Substitutions in a nanobody against a PqqD family protein

The target is a PqqD family protein from unclassified Theionarchaea: MRLFVVKTGGRTLRVRKEDFGCAILDRDLYVEGNETVYKVLELFSQGKTLEEAIHILAERENASPEEVRKDVLSLIKMFNDFGWFCEFTETEGE

The starting nanobody, numbered sequentially along the chain, is: QVQLQESGGGVVGPGGSLRLACAFSGRTSATYSAAWFRQTPGEERDFVAAIYRSFGITSYGDFVEGRFTITRDNAKNTVNLQMNFLKPEDTADYYCAANLRPGSVYNSDYWGQGTQVTVSS

Computed backbone of the complex, before any changes:
Amino acid sequence: MRLFVVKTGGRTLRVRKEDFGCAILDRDLYVEGNETVYKVLELFSQGKTLEEAIHILAERENASPEEVRKDVLSLIKMFNDFGWFCEFTETEGE
Amino acid sequence: QVQLQESGGGVVGPGGSLRLACAFSGRTSATYSAAWFRQTPGEERDFVAAIYRSFGITSYGDFVEGRFTITRDNAKNTVNLQMNFLKPEDTADYYCAANLRPGSVYNSDYWGQGTQVTVSS
């Protein structure tokens, strides 16, 4: 069973691999996500930047970087609902 | 415009189960993030569970402790909350909400009228 932590905005996310993808614990919030969620969080746990994670995933999946970017940015916006990774979207033109 | 109607509330003994349903009308439930909240008189609203449109994402409040499951039923156009091992402290009005706003699970565009769950010994 693979476990790792990801830090964002003063929070520590505890991530566990599951058959459906992953389970994530943030203090008192429990979140489940699919395999894509797991892969993105794993790369962030390794210190990858948003851009590095996009390029690594595109290479690993043999997929268009443009399509991967769209998926990852969409996922980040959903994470922002939990207060996670808001630093990635703070400087976007609102 | 979408409207939400909760059902499935009732009275049950401790350790019992109930299944709440939130029926969507006007639009399909799959086009919205959706959530369940609960509230007791005189207290702030508590987040129970949410289901998002993509990435298989669901989330739960800490008091759920694995006892509740949120699912989407496209055939019936509902978002459902299966509640197991109910405790007296789960007694509350349960509200369905849809189209959660970014950055806050407590803020949604659409709300139902609520359904009462009472867990009595």

All structures and binding outcomes here are computed predictions, and none has been checked by experiment.

Trial 1 is G56K/G103F. The binder's G56, in CDR2, grazes target E32, G33 and N34, while G103, in CDR3, hydrogen bonds through its backbone to target D81. The predicted consequence is much worse binding, with no reliable placement on the target. There may be too little room for a large side chain at either site or both.

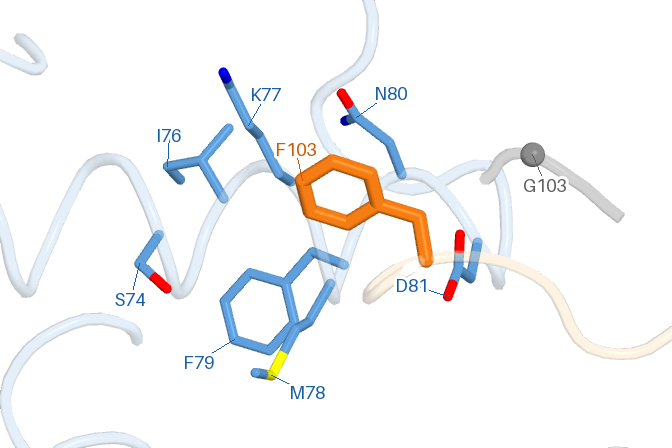
G103F overlaid on the earlier pose near target K77, M78 and D81, with the old side chain gray, the new one orange and target residues blue. Only one of the repeated predictions is pictured each time, with dashes for its possible hydrogen bonds; the text counts only contacts that most of the models share.

Trial 2, F55L, changes a CDR2 ring that lies against target T36, D71, S74, L75 and M78. Judged against the parent sequence, still the starting design, it greatly diminishes predicted binding. No convincing complex forms. Leucine is hydrophobic too, so the ring's size and shape probably matter.

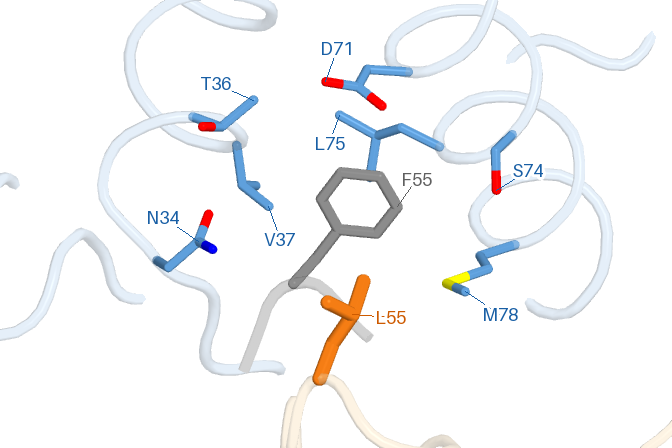
F55L overlaid on the earlier pose among target T36, S74, L75 and M78.

Trial 3, I57R, replaces a CDR2 side chain resting on target V37, M78 and F82. The variant is expected to bind far more loosely, and its position is uncertain. A long, charged residue is probably costly to bury in this nonpolar patch.

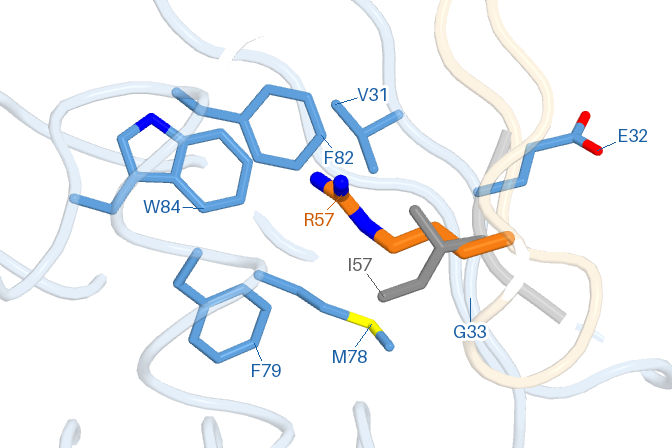
I57R overlaid on the earlier pose near target V31, M78 and F82.

Trial 4 is N107T, at a CDR3 position with no persistent target contact. Relative to the parent sequence, it makes a better predicted binder and is carried forward. Threonine also stays off the target, and the bond from G103 to target D81 is lost, so the contacts do not explain the gain.

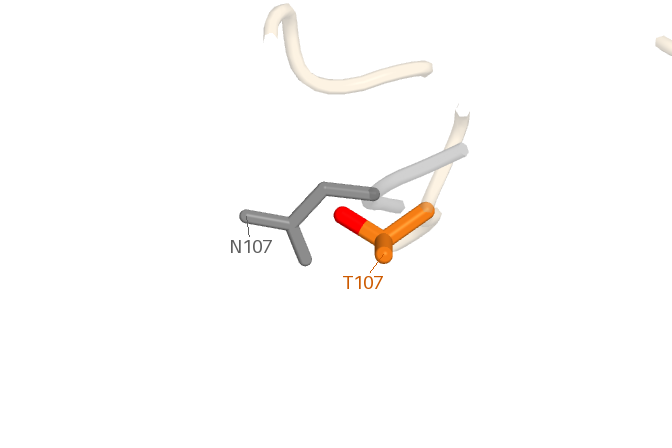
N107T, with no target residue close enough to draw.

Trial 5, A34S, alters a CDR1 residue that does not engage the target. Modelled binding holds about steady, and the parent sequence keeps alanine. Serine makes no lasting contact either, which may be why this small change matters little.

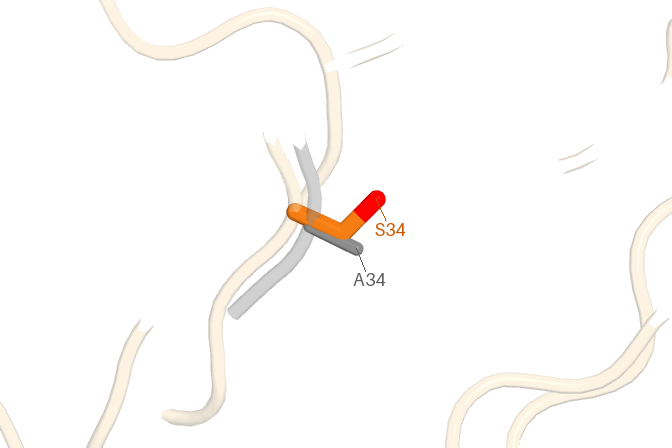
A34S, with no target residue in range.

Trial 6, G56H, changes the glycine that skims target E32, G33 and N34. The computed result is worse binding. Histidine does lie against target N34, but fitting a side chain here may strain a turn that suits glycine.

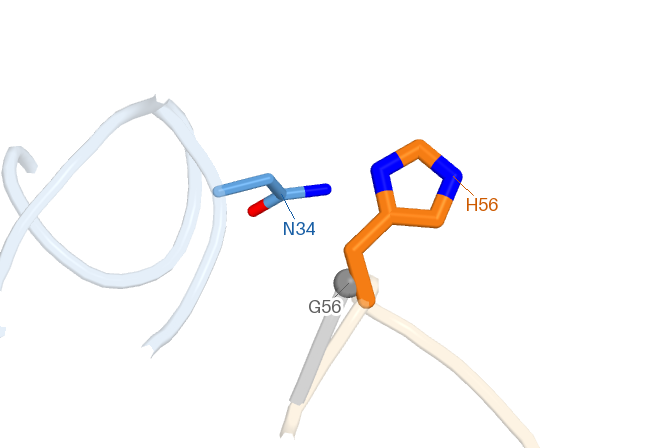
G56H beside target N34.

Trial 7 is F55D/S59I. F55 sits against the target helices around T36 and L75, and S59, also in CDR2, touches target V31 and F82. Compared with the parent sequence, the pair sharply reduces predicted binding and leaves no dependable pose. A carboxylate in the ring's largely nonpolar site is a plausible cause, though S59I may contribute.

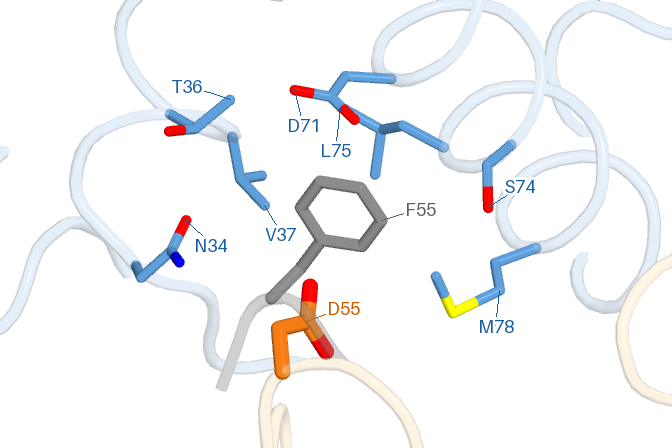
F55D overlaid on the earlier pose near target D71, L75 and M78.

Trial 8 is Y52S/G56Y. Y52, in CDR2, covers target M78 and F82, while G56 lightly meets the target from E32 to N34. The prediction is for far looser binding, without a settled orientation. Uncovering the hydrophobic patch and crowding the glycine site could both play a part.

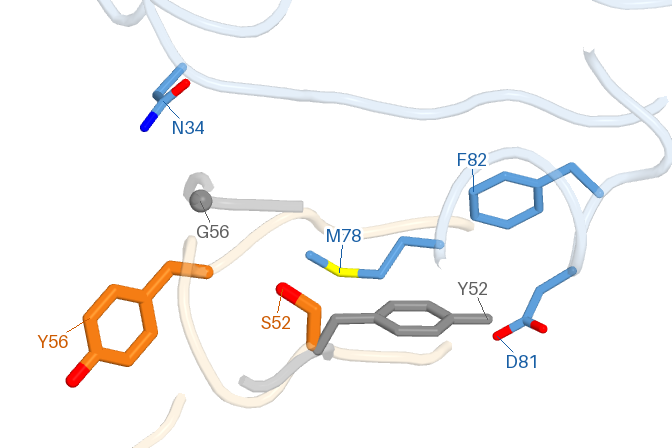
Y52S/G56Y overlaid on the earlier pose with target N34, M78, D81 and F82.

Trial 9, Y52N/F55Y, changes both CDR2 rings, the first lying on target M78 and F82, the second around target T36 and L75. The pair makes a much poorer predicted binder than the parent sequence, and no trustworthy complex emerges. Asparagine offers less nonpolar surface and tyrosine adds a hydroxyl to accommodate; either might be responsible.

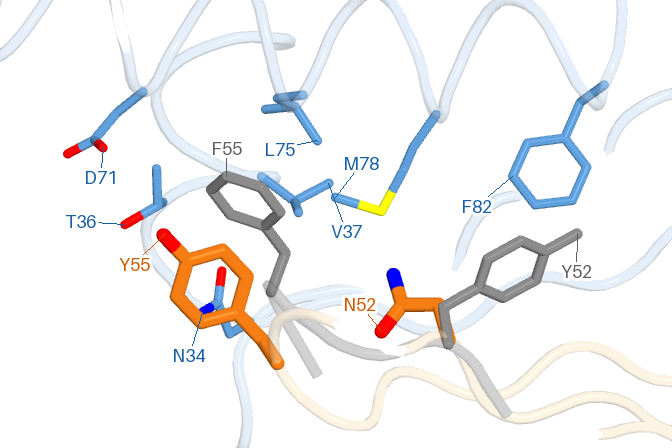
Y52N/F55Y overlaid on the earlier pose near target T36, L75, M78 and F82.

Trial 10 is S54G/I57H. S54, in CDR2, just reaches target M78, and I57 nestles against target V37, M78 and F82. With these substitutions, modelled binding weakens greatly and the placement becomes unreliable. Histidine may be too polar for the isoleucine's site, and glycine may loosen the loop.

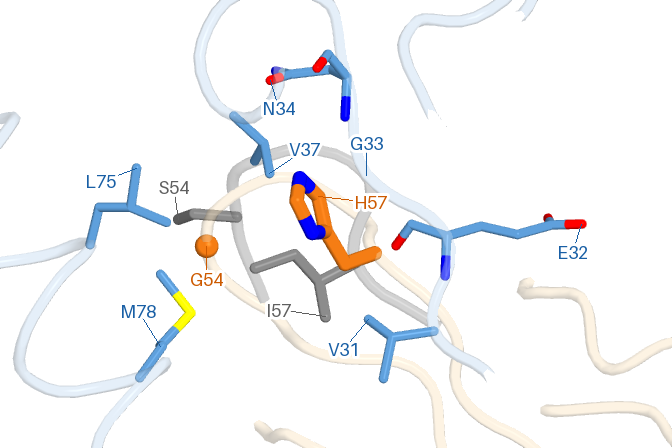
S54G/I57H overlaid on the earlier pose near target V31, V37 and M78.

Trial 11, T31I/S33V, changes two CDR1 residues without stable target contacts. The predicted effect is a large improvement, and both join the parent sequence. Neither new side chain engages the target, but binder Y32 and S54 now settle against target M78, and G103 regains its bond to target D81, while F55 loses touch with target V37. The more hydrophobic pair may act indirectly by positioning the loops, though their separate contributions are unknown.

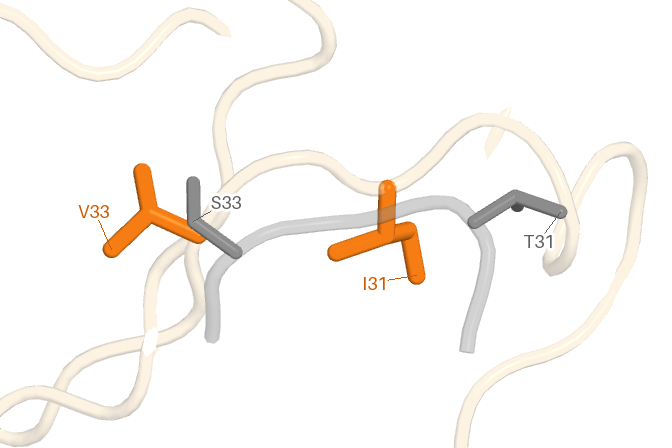
T31I/S33V, with no target residue near enough to show.

Trial 12 is S54K/P102F. S54 now rests on target M78, and P102, in CDR3, brushes target D81. Judged against the new parent sequence, the pair greatly diminishes computed binding. Yet lysine keeps the M78 contact and forms a salt bridge with target D71, F55 also meets D71, and F102 leans on target K77. These additions do not explain the loss; perhaps CDR3 misses the rigidity of proline, or lysine pays too much to shed its water.

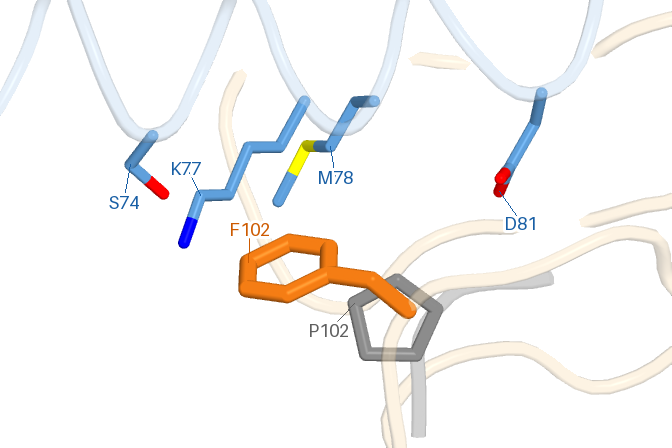
P102F near target S74, K77, M78 and D81.

Trial 13 is S54T/F55Y. Both original residues touch target M78, and F55 also meets target T36, S74 and L75. Binding is expected to be looser than for the parent sequence. Threonine only grazes M78. Tyrosine keeps the backbone bond to target N34 and adds a hydrogen bond to the backbone of target D71, but loses S74. The new bond apparently fails to make up for poorer packing.

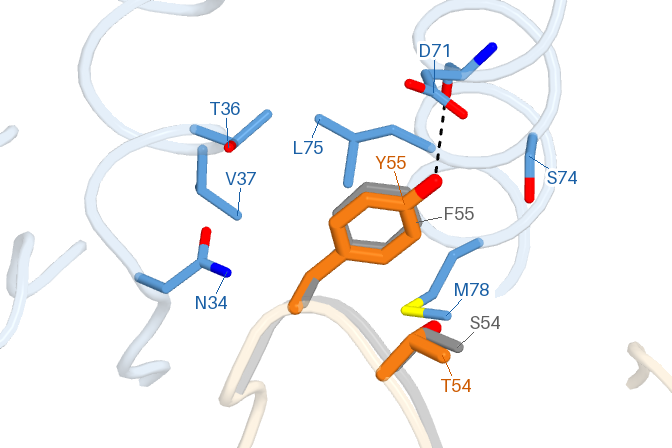
S54T/F55Y among target N34, D71, S74, L75 and M78.

Trial 14 is F55Q/T58S. F55 occupies its site beside target L75 and M78, and T58, in CDR2, pairs backbone to backbone with target E32. The result is a far poorer predicted binder, with no well-defined pose. Serine could make the same backbone bond, so exchanging the ring for a polar amide seems the likelier cause.

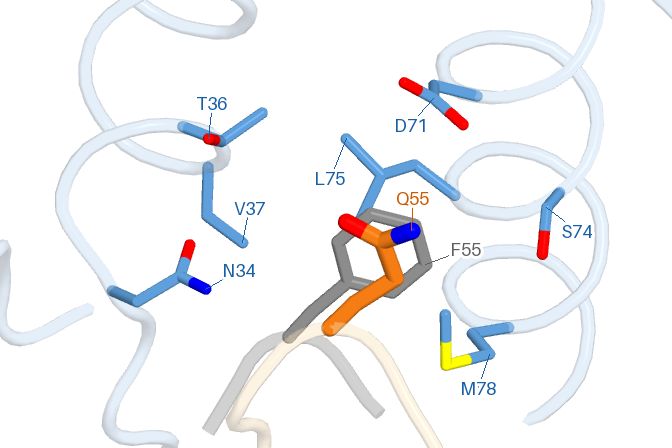
F55Q near target T36, S74, L75 and M78.

Trial 15, T28I/S108Y, changes one residue in CDR1 and one in CDR3, neither in sustained contact with the target. With this pair, predicted binding improves, and both are carried forward. The new side chains also stay off the interface. Binder V105, however, gains a backbone-to-backbone hydrogen bond with target D81 and a contact with target F82, while Y32 gives up a hydrogen bond to D81. One or both substitutions may help seat CDR3 against the helix.

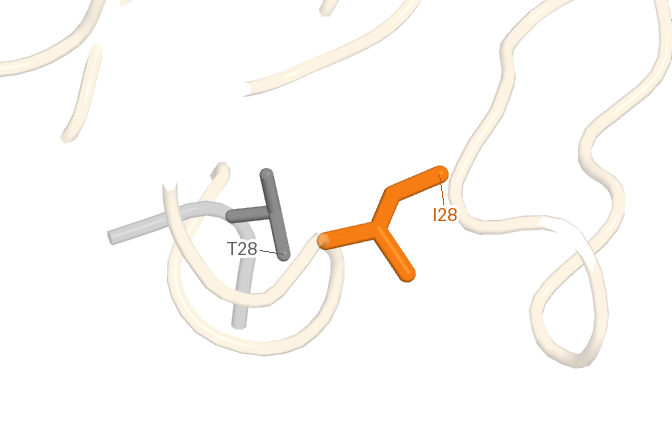
T28I, with no target residue within drawing distance.

Trial 16, S54N/P102N, replaces the serine against target M78 and the proline at the edge of target D81. The modelled consequence is weaker binding. N54 still touches M78, N102 only skims target K77 and D81, and Y32 recovers its bond to D81. The contacts offer no clear cause, although losing proline may again make CDR3 more flexible.

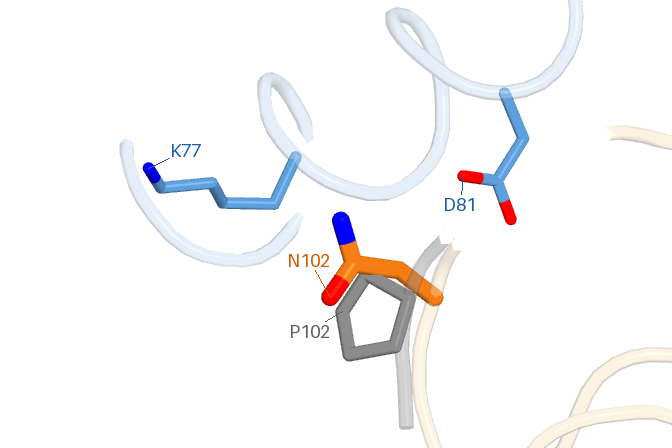
P102N beside target K77 and D81.

Trial 17 is Y32V/F55S. Both rings lie on target M78, with F55 extending to target T36, S74 and L75. Set against the parent sequence, the pair severely reduces predicted binding, and no credible complex remains. The smaller side chains probably leave much of this surface uncovered.

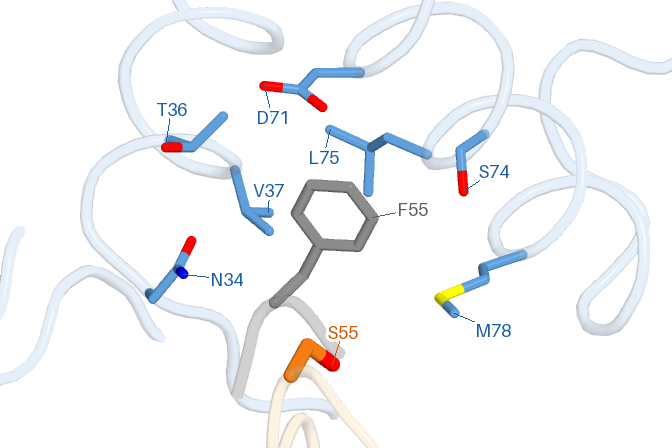
F55S overlaid on the earlier pose near target T36, L75 and M78.

Trial 18 is Y52H/I57N. Y52 contacts target M78, D81 and F82 and hydrogen bonds to D81, while I57 sits on target V37, M78 and F82. The variant is expected to bind far more loosely and cannot be placed with confidence. Both replacements are more polar, which likely suits this patch poorly.

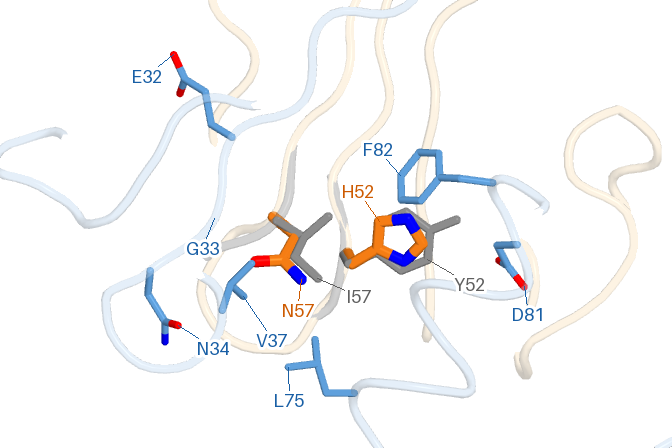
Y52H/I57N overlaid on the earlier pose near target V37, D81 and F82.

The best design overall carries T28I/T31I/S33V/N107T/S108Y, has a confidently modelled interface and is predicted to bind far better than the start: QVQLQESGGGVVGPGGSLRLACAFSGRISAIYVAAWFRQTPGEERDFVAAIYRSFGITSYGDFVEGRFTITRDNAKNTVNLQMNFLKPEDTADYYCAANLRPGSVYTYDYWGQGTQVTVSS

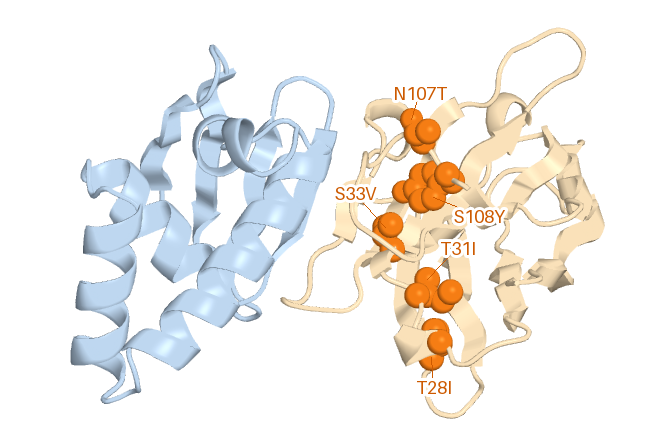
The final complex, with the target pale blue, the binder pale orange and side chains that differ from the start as orange spheres.

The predictions favor a binder that covers the target's helical surface around V37, L75, M78 and F82 with hydrophobic side chains: phenylalanine at 55, isoleucine at 57, and tyrosines at 52 and 32. The evidence is cleanest for F55 and I57, each of which was changed alone. Between these anchors, small residues fare best, with glycine at 56 and probably serine at 54. Backbone hydrogen bonds from binder F55, T58, Y60 and D62 run along target N34, E32, Y30 and D28, with framework F47 resting on target L29, while G103 and V105 hold target D81.

The models disfavor shrinking the anchors, making them polar or charged, adding bulk at 56 and possibly replacing P102, and an extra salt bridge or hydrogen bond is no assurance of improvement. Every predicted gain comes from residues without steady target contacts of their own. The predictions therefore favor leaving CDR2 intact and using more hydrophobic residues at supporting positions in CDR1 and CDR3, where they may help present the existing interface.